# Nanobody edits at an acidic surface of a YARHG domain

This site on a YARHG domain-containing protein from an unclassified Clostridium mixes acidic side chains with hydrophobic groups across helices and loops. A binder must cover the nonpolar surface without stranding carboxylates away from water or a polar partner. All structures and binding outcomes here are computed predictions, not laboratory measurements.

Target sequence: MAENTNTQDDYYIFPDSDSRYYTEDELRMCADEELRLGRNEIYARHGYIFGSADLNSYFQSMNWYHGYLTADQFDDSVLNEYERANLDMIKREEEWRK

Starting nanobody: EVQLQASGGGLVQAGGSLRLSCAASRSIANAIASGWYRQAPGKQRELVASIFFMDIKDYPDSVKGRFAISRDNAENTVYLQMNSLKPEDTAVYYCNTRRSITDQFWGQGTQVTVSS

Folding the sequences together gives this model.
């Protein structure tokens, strides 16, 4: 039976951001919006609730997303070493493009 | 597995237009992104257009206003309309579709040559 792909769990930009280091070369190949949404996806996977309307709308459309932590409740200690490194790499790439 | 075939390249005078096509061997409706990239001799491959699900489109400044990406899900095809072409647009153009950074497919290149 065919799956409904509009709301399926396979819409991760960075599905392995918690288990491997991304390279500068592969991030350079990403579109600006891919970097922005993918960076925020790392927080979203941990239940972060976004204040921005566009981020909130984007992640609410994902079946895997369940927001339960406001910004003041969120503790960066939930991020592992891969996630922290990948966030830094993505932020550097975004800054390079400015 | 998705197989992509890029076509529509050729030789064109500066100021001219070309339309590239990237036909997919199966549905691309559930891809997170599809895009066009180019590589000139001696340079790194660079993104020139992307289209996300929900038809969010993105372009680098070098082509913004001149290139337009579109998608036809019924034909499983992604298009790149290139207008006001310049000699610096000369490159091999590649299409890409992906469900994520780790699950992506590349087409073979199509040569675009813009003469002055």
């Amino acid at each position: 039976m065919a799956e409904n792909t509009n709301t399926q769990d396979d819409y991760y930009i960075f599905p392995d951001s918690d288990s491997r280091y991304y390279t500068e070369d592969e991030l350079r190949m990403c579109a600006d919006e891919e970097l922005r949404l993918g960076r925020n996806e790392i927080y979203a996977r941990h239940g972060y609730i976004f204040g921005s309307a566009d981020l909130n709308s984007y992640f609410q459309s994902m079946n895997w997303y369940h927001g339960y932590l406001t910004a003041d409740q969120f503790d960066d200690s939930v991020l592992n070493e891969y996630e922290r490194a990948n966030l830094d790499m993505i932020k550097r790439e975004e800054e390079w493009r400015k | 597995e998705v197989q992509l075939q890029a076509s529509g390249g050729g030789l064109v005078q500066a100021g001219g237009s070309l339309r590239l096509s990237c036909a997919a061997s199966r549905s691309i409706a559930n891809a997170i992104a599809s895009g066009w990239y180019r590589q000139a001799p001696g340079k790194q491959r660079e993104l020139v257009a992307s289209i996300f699900f929900m038809d969010i489109k993105d372009y680098p400044d070098s082509v913004k206003g001149r290139f337009a990406i579109s998608r036809d899900n019924a034909e499983n095809t992604v298009y790149l309309q290139m207008n006001s072409l310049k000699p610096e647009d000369t490159a091999v153009y590649y299409c890409n579709t992906r469900r994520s950074i780790t699950d992506q497919f590349w087409g073979q290149g199509t040569q675009v040559t813009v003469s002055s």

Numbering is sequential along each chain and follows no antibody scheme. Residues belong to the binder unless assigned to the target. Each mutant is built on and compared with the incumbent, the best design so far.

Initially, CDR2 lies against target A31 to L37, and framework residues cover target M29 and A31. In CDR3, R98 forms a salt bridge with target E34, and I101 pairs its backbone with that of target I13.

## 1. Position 99

With R to F at position 99, the binder is predicted to bind about as strongly. Both side chains at this CDR3 position only graze target Y12, which may explain why the charge is dispensable. R98 gains a hydrogen bond to the target M29 backbone, while N30 loses contact with target T5. The incumbent stays.

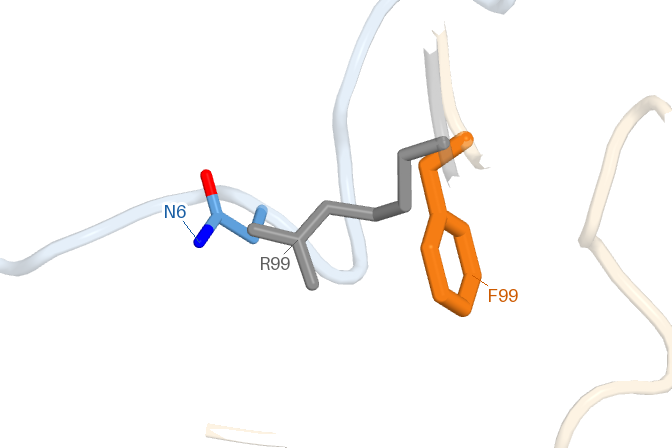
R to F at position 99 near target N6, with the old side chain gray, the new one orange and target residues blue. Each close-up shows one of several predicted models, with close polar atoms joined by dashes; some don't hold up in repeat predictions, and the text doesn't count them.

## 2. Positions 29, 58 and 100

For A to I at position 29, D to Q at position 58 and S to W at position 100, the predicted effect on binding is strongly unfavorable. In the incumbent, A29 in CDR1 skims target Y11, D58 in CDR2 hydrogen-bonds to the backbone of target D32 and E33, and S100 in CDR3 rests on target P15. The mutant cannot be placed reliably and is dropped. Weakened hydrogen bonding or crowding by tryptophan could contribute.

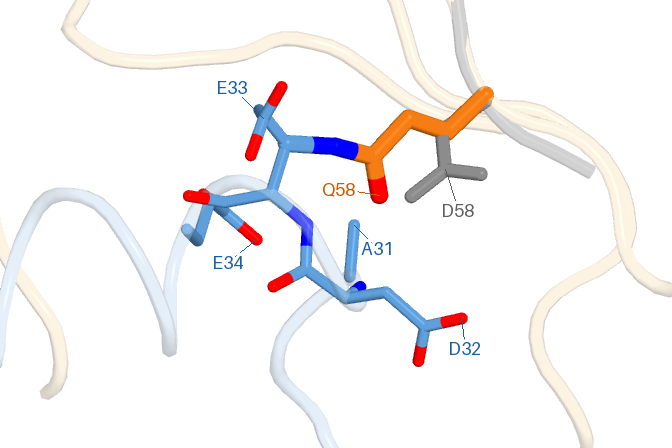
D to Q at position 58, with target A31, D32, E33 and E34.

## 3. Positions 98 and 100

In silico, R to V at position 98 with S to T at position 100 should lower affinity sharply. Valine cannot reproduce the salt bridge to target E34, and threonine adds a branch beside target P15. The lost charge pair is a plausible cause, but the edits are not separated and no dependable bound structure emerges. Neither is kept.

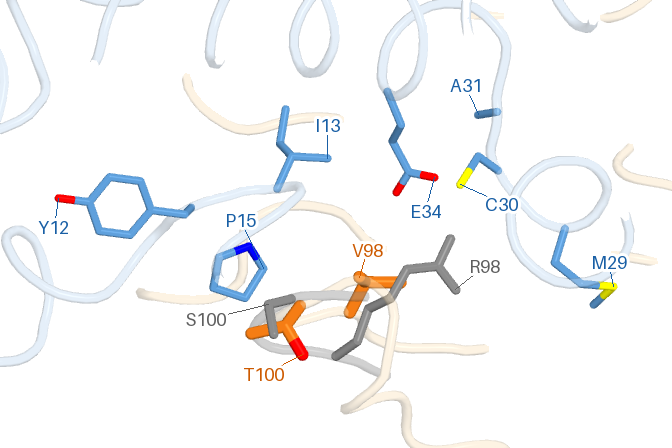
R to V at position 98 and S to T at position 100, with target I13, P15, M29 and E34.

## 4. Positions 52 and 101

Given F to N at position 52 and I to Y at position 101, the binder is expected to bind far less strongly. The incumbent's F52, in CDR2, covers target E33, E34 and L37, while I101 nestles against target F14, Y22 and E26. Asparagine gives up nonpolar surface and tyrosine may be too large, although the mutant's placement is too uncertain to confirm either explanation. The incumbent stands.

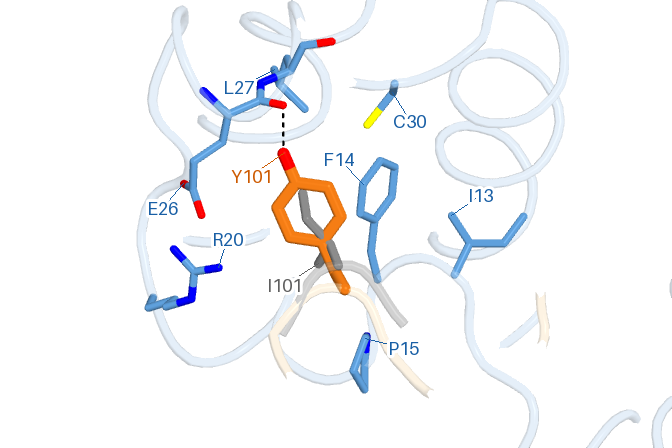
I to Y at position 101, with target I13, F14, P15 and E26.

## 5. Position 100

The computed verdict on S to D at position 100 is neutral. Aspartate keeps serine's contact with target P15. Nearby, T102 gains hydrogen bonds to target D16 and R20, while N30 leaves target T5. The new bonds may do little more than replace bonds to water. The edit is not carried forward.

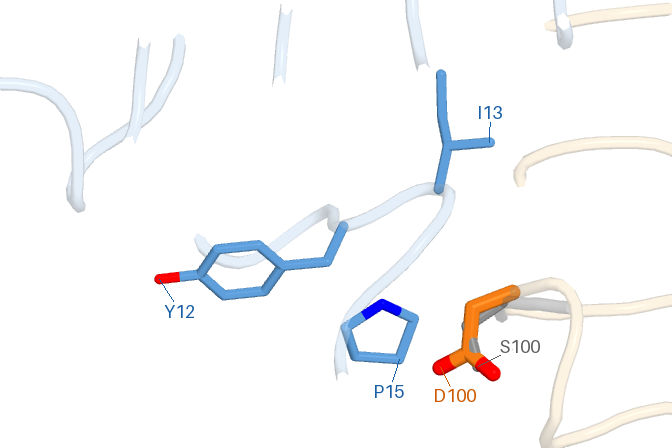
S to D at position 100, with target Y12, I13 and P15.

## 6. Positions 52 and 101

By prediction, F to Y at position 52 with I to L at position 101 should greatly reduce affinity. Tyrosine adds a hydroxyl to the ring that meets target E33, E34 and L37, and leucine moves a branch in the side chain facing target F14 and Y22. The mutant has no convincing binding mode and is discarded, suggesting that at least one site is sensitive even to conservative changes.

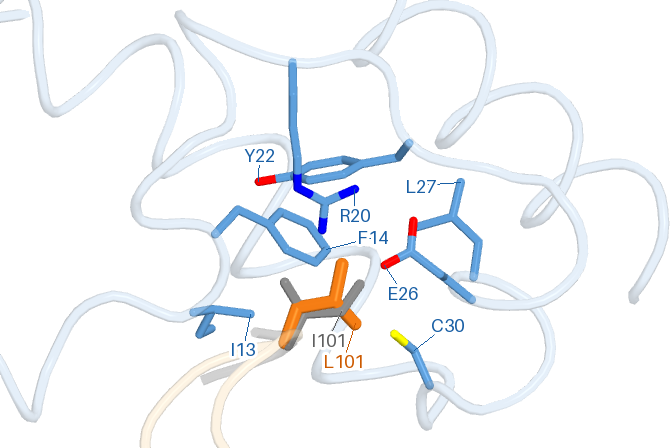
I to L at position 101, with target I13, F14, Y22 and E26.

## 7. Positions 52 and 99

With F to V at position 52 and R to S at position 99, the binder is predicted to bind more strongly. Valine retains contact with target E33 and E34 but not L37, and position 99 remains peripheral. In CDR1, I32 now reaches target I13 and A33 meets target E34. N30 loses target T5, and D58 loses its hydrogen bond to the target D32 backbone.

The smaller valine may let CDR1 settle closer, although neither edit is tested alone. This mutant becomes the incumbent.

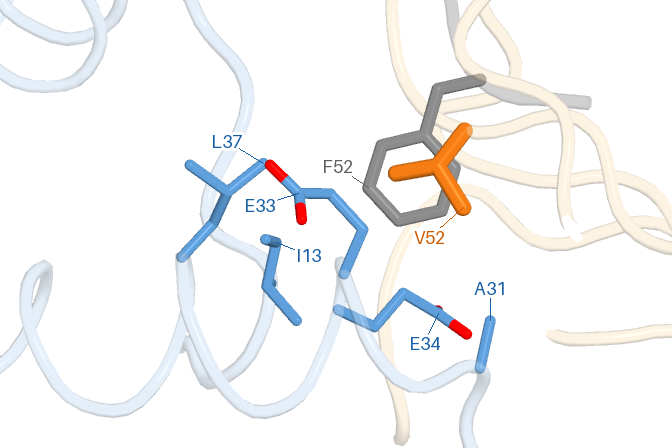
F to V at position 52, with target I13, E33, E34 and L37.

## 8. Positions 33 and 50

For A to S at position 33 and S to E at position 50, the modelled effect is strongly unfavorable. Beforehand, A33 sits against target E34, and S50 in CDR2 lies just within reach of target A31. Glutamate could bring unwelcome bulk and charge toward this acidic stretch, but there is no trustworthy complex in which to check. Both edits are dropped.

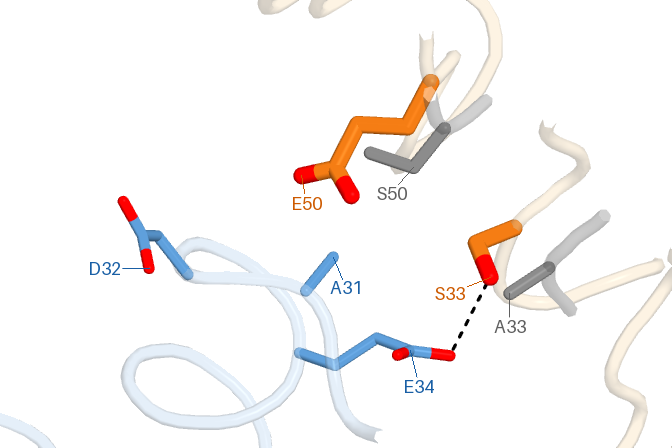
A to S at position 33 and S to E at position 50, with target A31, D32 and E34.

## 9. Positions 52 and 101

In silico, V to N at position 52 with I to Y at position 101 should weaken binding severely. The edits replace aliphatic groups facing target E33 and E34 and target F14, Y22 and E26, respectively. As in mutant 4, this pair yields no reliable placement, and their separate effects remain unknown. The incumbent is unchanged.

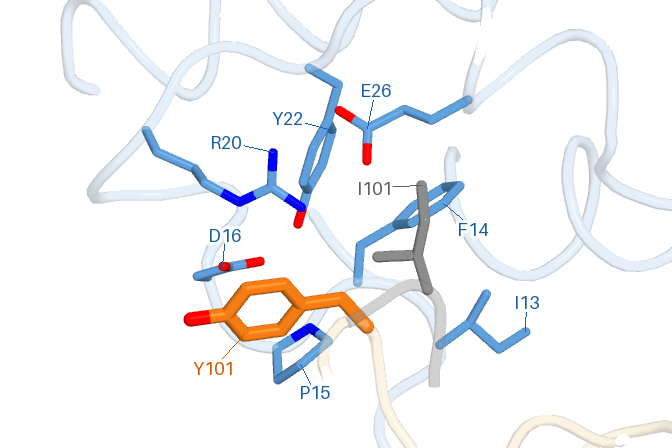
I to Y at position 101, overlaid on the earlier design's pose, with target I13, F14, Y22 and E26.

## 10. Position 58

If the binder carries D to E at position 58, it is expected to bind more strongly. The incumbent's aspartate sits near the like charge of target D32 without steady hydrogen bonds. Glutamate lies against target A31 and D32 and hydrogen-bonds to the backbone of target D32 and E33. Elsewhere, F53 gains target L37, while L47 loses target A31 and V52 loses target E34.

The extra methylene probably helps the carboxylate reach backbone NH groups at the start of the helix, outweighing repulsion from target D32 and E33. The edit joins the incumbent.

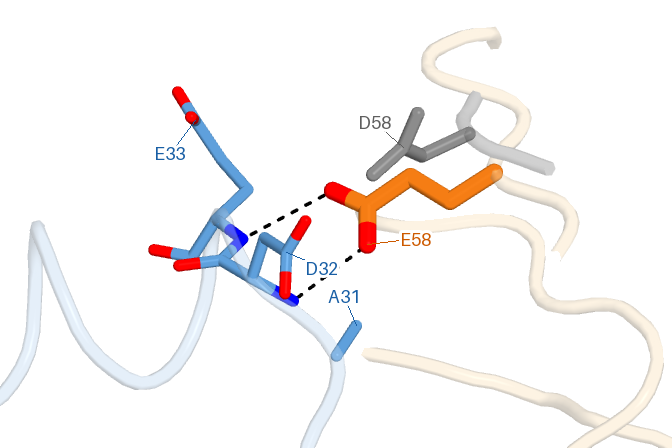
D to E at position 58, with target A31, D32 and E33.

## 11. Positions 32 and 101

The computed verdict on I to W at position 32 with I to L at position 101 is strongly unfavorable. Tryptophan keeps target Y11 and I13 and adds target E34, L37 and Y58. Leucine preserves isoleucine's partners, and S99 gains a backbone hydrogen bond with target Y11. These contacts do not explain the decline. Leucine also appears in mutant 6, making it a suspect, but it is never isolated. Neither edit is retained.

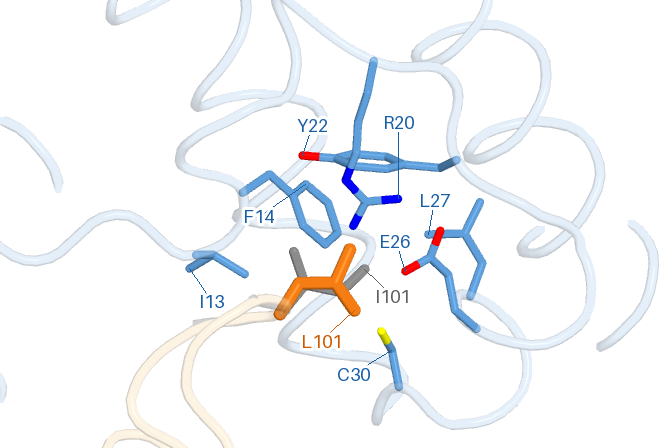
I to L at position 101, with target I13, F14, Y22 and E26.

## 12. Position 98

By prediction, R to H at position 98 should lower affinity sharply. Histidine is shorter than arginine and mostly uncharged at neutral pH, so it is unlikely to sustain the salt bridge to target E34. This edit alone leaves the binding mode unresolved, supporting a central role for arginine, which stays.

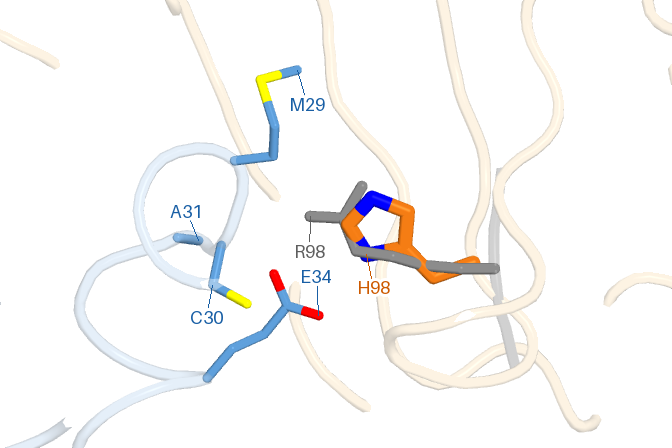
R to H at position 98, with target M29, C30, A31 and E34.

## 13. Position 33

With A to P at position 33, the binder is predicted to bind far less strongly. Alanine only brushes target E34 in this incumbent. Proline contacts target Y11 and E34, but neighboring I32 loses target I13. Proline restricts the backbone and removes its NH, which may distort CDR1. Alanine is retained.

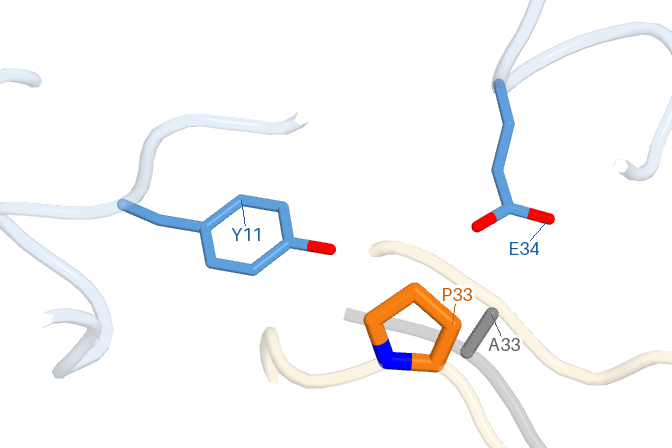
A to P at position 33, with target Y11 and E34.

## 14. Positions 53, 99 and 103

For F to L at position 53, S to F at position 99 and D to N at position 103, the modelled effect is favorable. In CDR2, leucine keeps phenylalanine's contacts with target L37 and Y58. In CDR3, position 99 remains marginal and position 103 has no persistent partner before or after. L47 regains target A31, V52 regains target E34, and R98 adds a hydrogen bond to the target M29 backbone.

Removing a negative charge may suit this acidic target, but no single edit can be credited. All three pass into the incumbent.

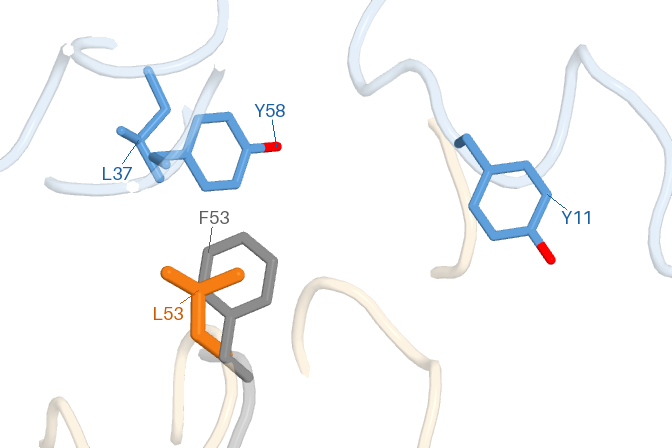
F to L at position 53, with target Y11, L37 and Y58.

## 15. Position 32

In silico, I to V at position 32 should leave affinity about the same. Both branched side chains contact target I13 and E34, so isoleucine's extra carbon appears to add little. The incumbent keeps isoleucine.

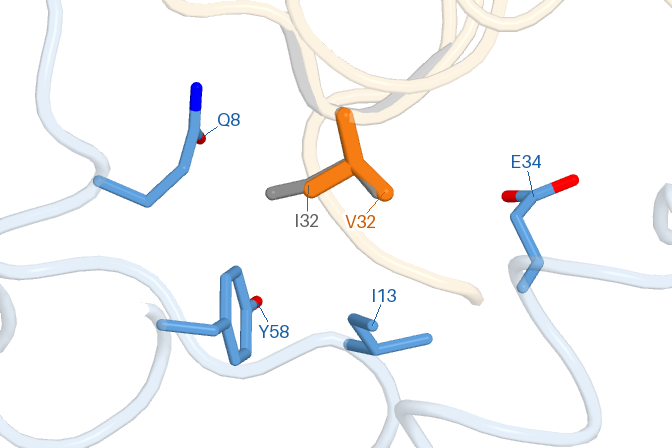
I to V at position 32, with target Q8, I13, E34 and Y58.

## 16. Positions 50, 98 and 100

Given S to K at position 50, R to Y at position 98 and S to A at position 100, the binder is expected to bind far less strongly. In the incumbent, S50 skims target A31, R98 engages target M29 and E34, and S100 rests against target I13 and P15. The mutant finds no well-defined arrangement and is dropped. Losing arginine could suffice, as mutant 12 suggests, so the other edits cannot be judged.

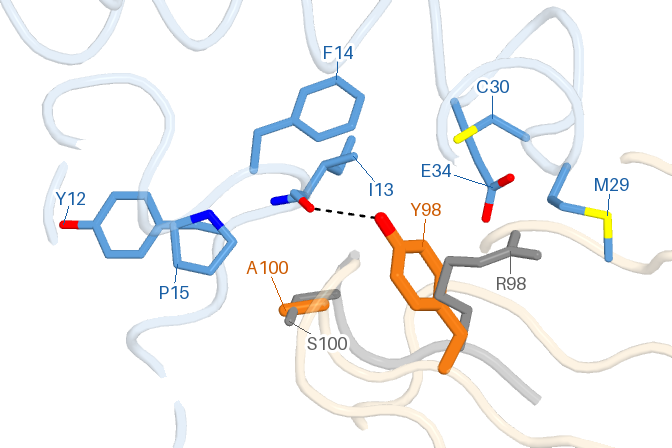
R to Y at position 98 and S to A at position 100, with target I13, P15, M29 and E34.

## The final design and what the target favors

Mutant 14 is the best design overall and is predicted to bind far better than the start. It carries V52, L53, E58, F99 and N103.

Final sequence: EVQLQASGGGLVQAGGSLRLSCAASRSIANAIASGWYRQAPGKQRELVASIVLMDIKEYPDSVKGRFAISRDNAENTVYLQMNSLKPEDTAVYYCNTRFSITNQFWGQGTQVTVSS

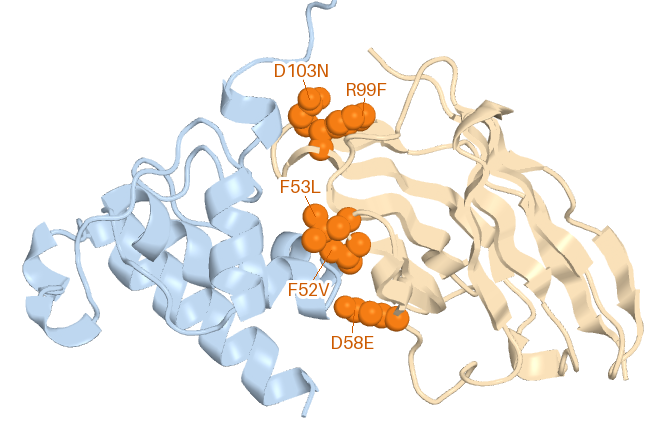
The final complex, with the target pale blue, the binder pale orange and side chains that differ from the start as orange spheres.

The predictions favor arginine at position 98 to pair with target E34, and glutamate at position 58 to reach the backbone of target D32 and E33. They also support keeping I101 against target F14, Y22 and E26, although its replacements always come with other edits. Around these anchors, the preferred design uses modest aliphatic side chains: isoleucine or valine at 32, alanine at 33, valine at 52 and leucine at 53. Framework Y37 and L47 cover target M29 and A31 but are never varied. Position 99 is permissive, and position 100 accepts serine or aspartate.

The predictions argue against replacing R98 or placing proline at 33. With less certainty, they disfavor long charged residues at 50, asparagine or tyrosine at 52, and leucine or tyrosine at 101. On this surface, suitable reach and shape appear to matter more than added contacts.